# Mutations in a minibinder against a twin-arginine translocation pathway signal protein

## The starting design

The starting design is a 65-residue minibinder with an N-terminal loop and two helices. Its target is a Pseudomonadota protein annotated as a twin-arginine translocation pathway signal, and the sequence shown may be only one domain of it.

Target: MIKISRPHAAPQRRLFLKGLSALPLALPFASAHAASGLHLAFRHTHTDERLETSYRNRNGYIDPALQRLNWLLRDFRTGEVARMDPRLYDILHALNVSCGGGTFEIISGFRSSRTNSMLRRTGGGGVAKRSLHMDGKAIDIRLLGCNTARLRDAAIALGAGGVGYYPESDFLHIDTGTVRSWGSKSA

Starting binder: MEIIFSEKNKEKYFKNLSKDKKYFKKQWKKIKKKGNNPKDRKLAKELKEFFEEMRDNFEEQLEQQ

Modelled complex:
Amino acid sequence: MIKISRPHAAPQRRLFLKGLSALPLALPFASAHAASGLHLAFRHTHTDERLETSYRNRNGYIDPALQRLNWLLRDFRTGEVARMDPRLYDILHALNVSCGGGTFEIISGFRSSRTNSMLRRTGGGGVAKRSLHMDGKAIDIRLLGCNTARLRDAAIALGAGGVGYYPESDFLHIDTGTVRSWGSKSA
Amino acid sequence: MEIIFSEKNKEKYFKNLSKDKKYFKKQWKKIKKKGNNPKDRKLAKELKEFFEEMRDNFEEQLEQQ
Repeated sequence: MIKISRPHAAPQRRLFLKGLSALPLALPFASAHAASGLHLAFRHTHTDERLETSYRNRNGYIDPALQRLNWLLRDFRTGEVARMDPRLYDILHALNVSCGGGTFEIISGFRSSRTNSMLRRTGGGGVAKRSLHMDGKAIDIRLLGCNTARLRDAAIALGAGGVGYYPESDFLHIDTGTVRSWGSKSA
Repeated sequence: MEIIFSEKNKEKYFKNLSKDKKYFKKQWKKIKKKGNNPKDRKLAKELKEFFEEMRDNFEEQLEQQ
């Protein structure tokens, strides 16, 4: 190491990681750590909890962030926590980039079988018989500052899973299941 | 970053759960009036247990904060 203090030129990254490292990455690297991660911001509409975090960086998913997201997205009616599929966050991040950034509002995350059953059997329709919310593979959201129909179009274009459009309640269902879309109350 | 949670958040959460409890209690009353077939009785029992547990579940969650 020796010295040094500034970011290195791009091409030969391997040289940075050796030597007396510590990382190497110098002051600017420490400062740039937040900028290097994939970042999401949330507000849960039912619990009013907020979380702003990087969930993924160059080394992969960030486990402490995933654990906080599992809590945030828990079944808020029963308190049950499940492991959410982190590919959901990759989808949300791509949507956030496409739609100008902002905070996602969470309408629903993990649903226990009890919650899903009670909603389905009392709601008069609209709740799937077998829901990927019960597997931690779905999330219902809206993005502040982005029209939900535009968010739907961006999500369908990603082709990364299921997309359900719920304009009257103003949210979008996203899942990591088979590529498919539904829901429109077009008159 | 950390989940941000405050007394105002707890009040909003409790208020939202109270609305849910009221909704499920209303559905339970409807089912109870409809009839006595076994399927409706089972649903009514499950609904009642579900909304009656909501306060305890909420309080347990606060303890985990």

The binder's N-terminal loop lies along the target strand around E49 to E52. Helix 1 runs past the target loops holding H46, T47, F76 and R77, and reaches the target helix bearing M118 and T122. Helix 2 returns along that helix and passes R77 on its way to W71.

All structures and effects described here come from computational prediction, and no binding has been measured. Each variant is built on the best design so far and compared with it.

## Y23L

Binder Y23, in helix 1, rests against target T122 and forms hydrogen bonds with it, including to its backbone. With leucine here, the modelled interaction gets much weaker, and the starting design stays in place. The variant has no reliable docked position, so its contacts cannot be assessed. Leucine lacks both the ring and the hydroxyl of tyrosine, and either loss may matter.

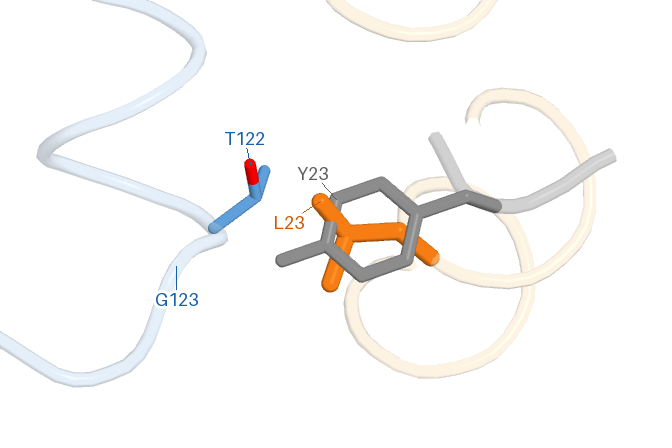
Y23L near target T122 and G123, with the old side chain in gray, the new one in orange and target residues in blue. The close-ups each come from a single predicted structure, whose polar contacts are dashed; the text counts only contacts that most of the models share.

## D20E

Binder D20, in helix 1, lies against target R77 and forms a salt bridge with it. Lengthening it to glutamate is predicted to be strongly deleterious, and the mutation is dropped. E20 keeps the salt bridge but now leans on target F76, while binder N9 loses a hydrogen bond to target D48. The charge is unchanged, so the extra methylene probably disturbs how the helix sits.

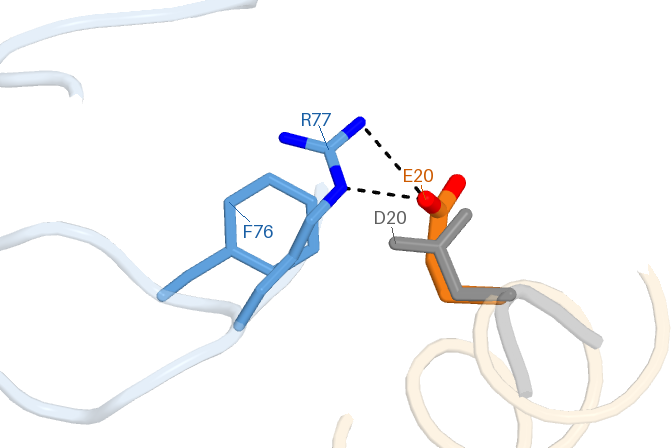
D20E with target F76 and R77, the old binder superposed on the new pose.

## L47M

In helix 2, binder L47 sits against target M118 and T122. Methionine is computed to be highly unfavorable and is not kept. M47 reaches the same residues, although binder E46 loses contact with M118 and N9 loses a hydrogen bond to D48. The contacts explain little of so large an effect, but branched leucine may fit this spot better than a longer, more flexible chain.

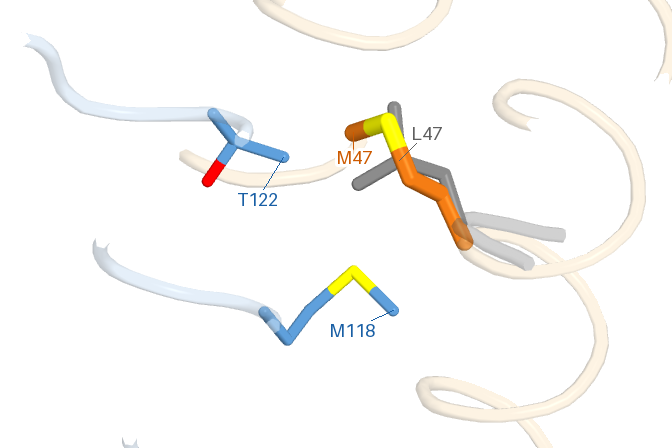
L47M with target M118 and T122, the old binder superposed on the new pose.

## N9S

Binder N9, early in helix 1, touches target D48 and forms hydrogen bonds with its side chain and backbone. Serine is predicted to boost binding, and this variant becomes the best design so far. S9 makes the same kinds of contact with D48, so the contacts do not account for the gain. A short hydroxyl side chain may simply meet the aspartate with less strain.

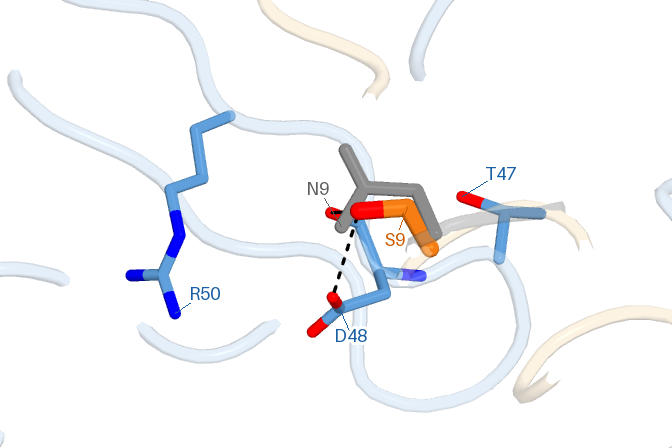
N9S with target T47, D48 and R50.

## L47E

This variant puts a negative charge at binder L47, the leucine facing target M118 and T122. The modelled interaction gets far weaker, and leucine is retained. No dependable pose emerges. A carboxylate is probably costly to bury against a methionine, even with target R121 nearby. Together with L47M, this suggests that the site is sensitive to both polarity and shape.

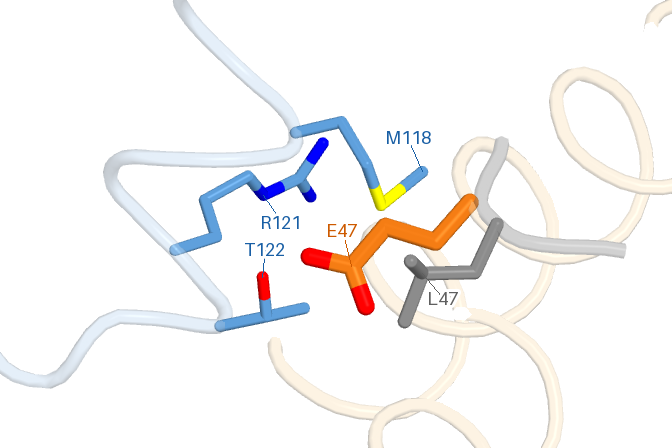
L47E near target M118, R121 and T122.

## F24H

The ring of binder F24, in helix 1, lies against target M118 and L119. Histidine is predicted to diminish binding and is set aside. H24 keeps M118 but trades L119 for contact and a hydrogen bond with T122, while binder Y23 loses its own hydrogen bonds to T122. The smaller, polar ring seems to suit this hydrophobic patch less well, and it may compete with Y23.

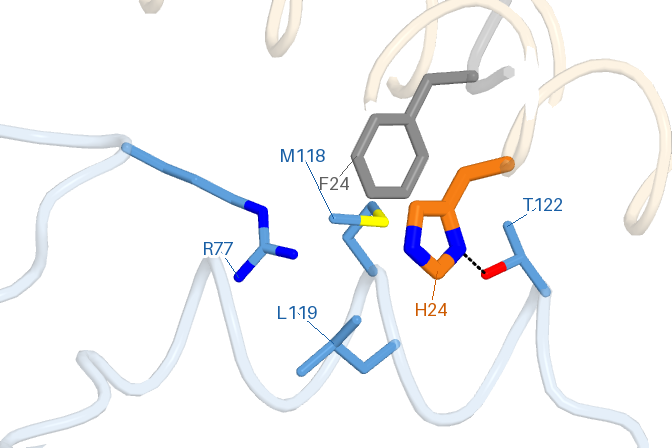
F24H with target R77, M118, L119 and T122.

## E46Q

Binder E46, in helix 2, contacts target M118 and forms a salt bridge with R121. Swapping the acid for its amide is computed to be very unfavorable, so E46 stays. Q46 still touches M118, but a hydrogen bond to R121 replaces the salt bridge. Because the two side chains are almost the same shape, the lost charge is the likely cause.

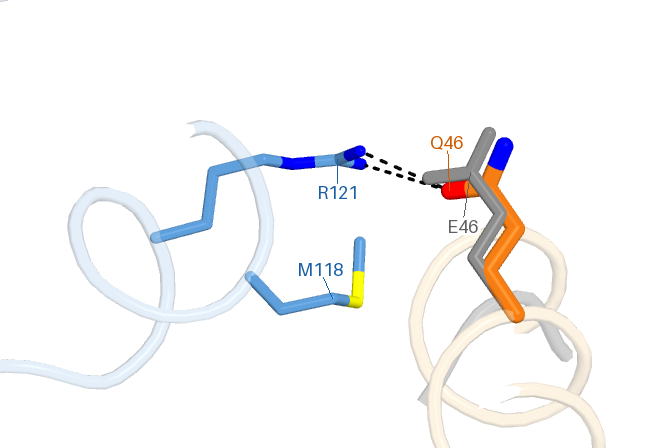
E46Q with target M118 and R121.

## L17I

Binder L17, in helix 1, nestles against target F76 and R77. Its isomer isoleucine is predicted to diminish binding sharply and is not carried forward. I17 touches F76 but not R77, and binder Y13 loses its contacts with the F76 side chain and R74. Branching closer to the backbone may disrupt how the neighboring binder residues fit around F76.

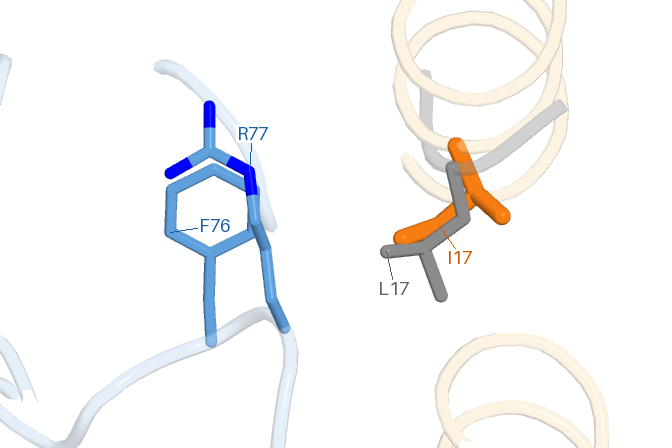
L17I with target F76 and R77.

## I3T

In the N-terminal loop, binder I3 contacts target E49, L51, W71 and L72. With threonine, the modelled interaction gets much weaker, and the mutation is discarded. T3 retains only E49, and the backbone hydrogen bond from binder M1 to target R68 disappears. The smaller, polar side chain probably leaves the hydrophobic cluster of L51, W71 and L72 uncovered, loosening this end of the binder.

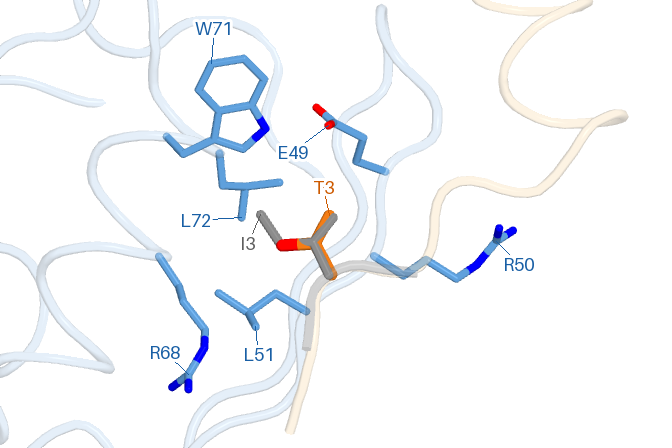
I3T with target E49, R50, L51, R68, W71 and L72.

## Q61K

Late in helix 2, binder Q61 touches target W71 and G79 and forms a hydrogen bond with R74. Lysine is predicted to be deleterious, so glutamine remains. K61 keeps only G79, and binder N16 loses its hydrogen bond to the backbone of target T45. Lysine cannot accept a hydrogen bond from arginine as glutamine can, and R74 may also repel its positive charge.

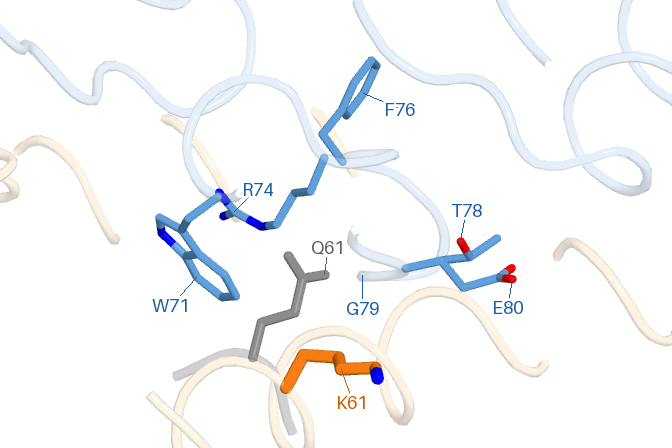
Q61K with target W71, R74, F76 and G79.

## Y13E

Binder Y13, in helix 1, lies against target T47 and F76 and forms hydrogen bonds with R74 and the F76 backbone. Glutamate is computed to be strongly unfavorable and is not adopted. E13 only grazes T47, the binder shifts on the target, and binder I3 comes away from E49 and L51. A flexible, charged side chain is probably a poor substitute for a ring seated between T47 and F76.

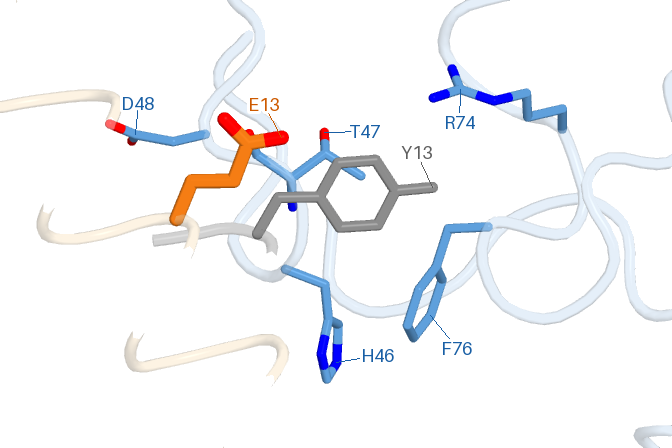
Y13E with target H46, T47, D48, R74 and F76.

## E2N

Binder E2, in the N-terminal loop, makes only glancing contact with target R50, L51 and R68. The modelled interaction gets weaker with asparagine, and E2 is kept. N2 brushes the same residues, so local contacts offer no clear explanation. The acid may benefit from longer-range attraction to the arginines. Elsewhere, binder E53 moves close to the like-charged target E80, and Q61 loses G79.

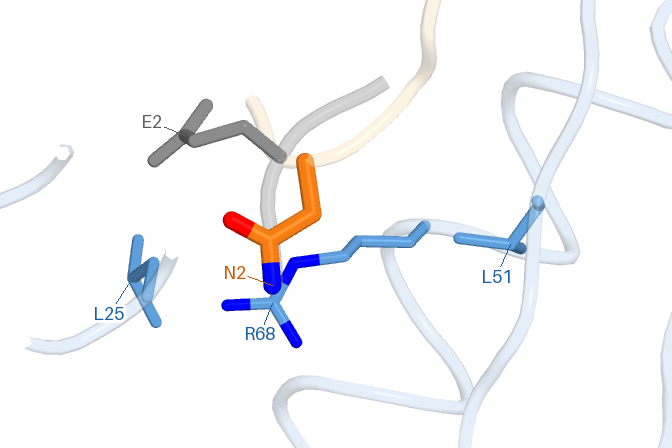
E2N with target L25, L51 and R68, the old binder superposed on the new pose.

## F24W

Here a larger ring replaces binder F24, which faces target M118 and L119. Tryptophan is predicted to be severely deleterious, and phenylalanine stays. W24 keeps both contacts and adds T122, but binder Y23 loses its hydrogen bond to the T122 backbone and L17 loses R77. Histidine and tryptophan both reach T122 while disturbing Y23, which suggests that phenylalanine fits this patch without intruding on its neighbor.

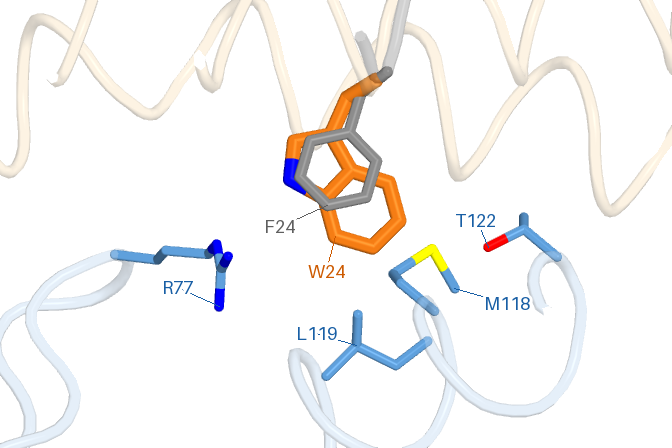
F24W with target R77, M118, L119 and T122, the old binder superposed on the new pose.

## Y13F

This mutation removes the hydroxyl from binder Y13, which contacts target T47 and F76 and forms hydrogen bonds with R74 and the F76 backbone. The modelled interaction gets stronger, and the variant, which also carries N9S, is now the best design so far. F13 still rests on T47 and F76 but makes neither hydrogen bond, and binder L17 loses contact with R77.

Taken with Y13E, this points to the ring as the useful part of the residue. The hydroxyl's bonds may not repay the cost of removing it from water.

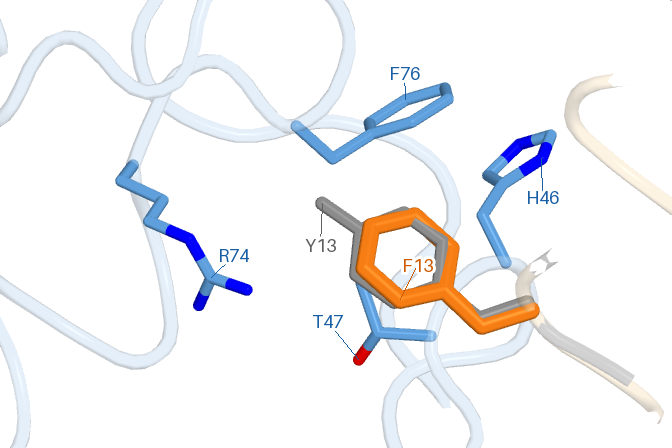
Y13F with target H46, T47, R74 and F76.

## D20Q

Binder D20, the salt-bridge partner of target R77, is changed to a longer, neutral amide. Glutamine is predicted to diminish binding greatly and is not retained. Q20 forms a hydrogen bond with R77 and moves onto F76, as does binder F58, while F13 and L17 both lose F76. Since D20E keeps the charge and is also computed to be highly unfavorable, length appears to matter here, with both longer side chains crowding F76.

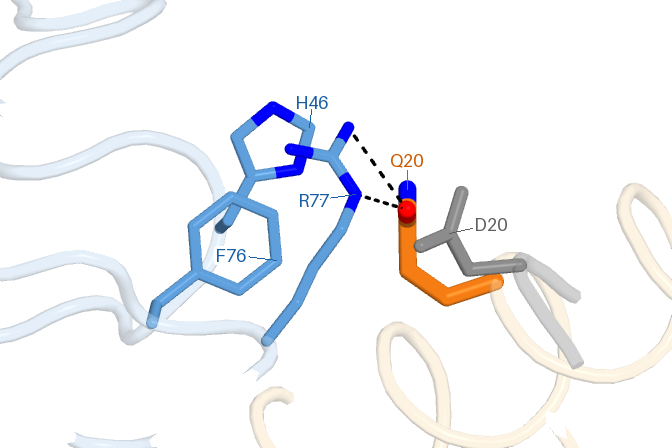
D20Q with target H46, F76 and R77.

## M54I

Binder M54, in helix 2, lies against target R77. Isoleucine is predicted to be neutral, and the best design so far keeps its methionine. I54 has no persistent contact with the target, while binder L17 regains R77. The methionine contact may contribute little, or L17 may compensate for its loss.

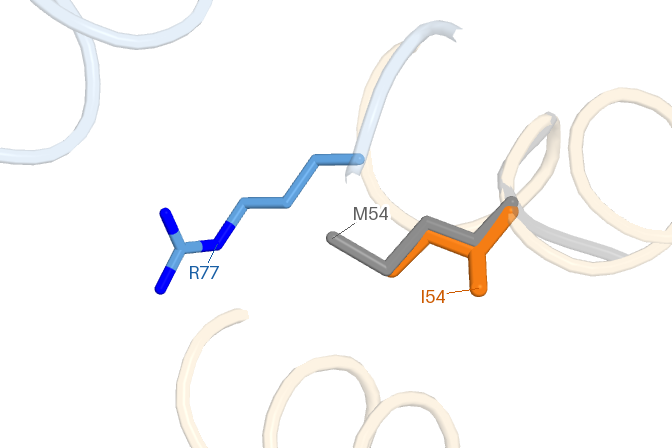
M54I with target R77.

## The final design

The best design overall carries N9S and Y13F. It is predicted to bind more strongly than the starting design, and its interface is modelled with confidence.

Final binder: MEIIFSEKSKEKFFKNLSKDKKYFKKQWKKIKKKGNNPKDRKLAKELKEFFEEMRDNFEEQLEQQ

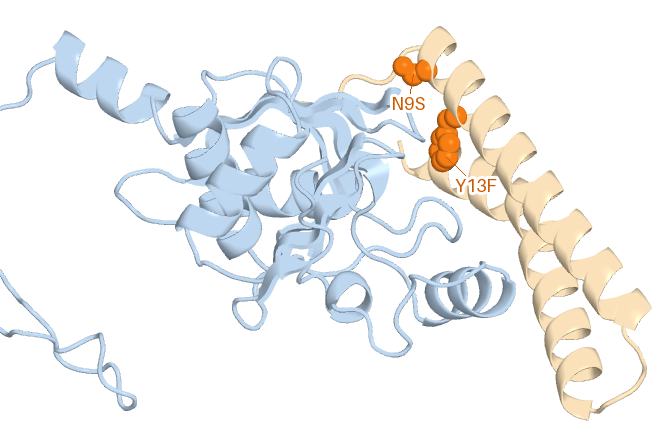
The final complex, with the target in pale blue, the binder in pale orange and the side chains that differ from the start as orange spheres.

## What the predictions favor against this target

The predictions favor closely fitting hydrophobic side chains at three sites. Binder I3 covers the target patch around L51 and W71, F13 and L17 meet target F76, and F24 and L47 flank target M118. Position 13 does best with a ring that lacks a hydroxyl. Polar replacements at 3, 13, 24 and 47 are computed to be unfavorable, as are the seemingly conservative L17I, L47M and F24W.

Among the polar contacts, the models prefer a short acid at binder position 20 for target R77, an acid at 46 for R121, and serine over asparagine at 9 for D48. They also favor keeping Y23 against target T122, a neutral glutamine at 61 beside R74, and the acid at position 2. Position 54 tolerates isoleucine. Binder F50, which spans target R77, R114, T115 and M118, is central to the modelled interface but remains untested.

The changes to avoid are neutralizing these acids, lengthening residue 20, placing lysine beside target R74 and putting charge into the hydrophobic sites. Extra contacts alone are a poor guide, since F24W adds one and is predicted to be deleterious, whereas Y13F gives up hydrogen bonds and is predicted to be beneficial.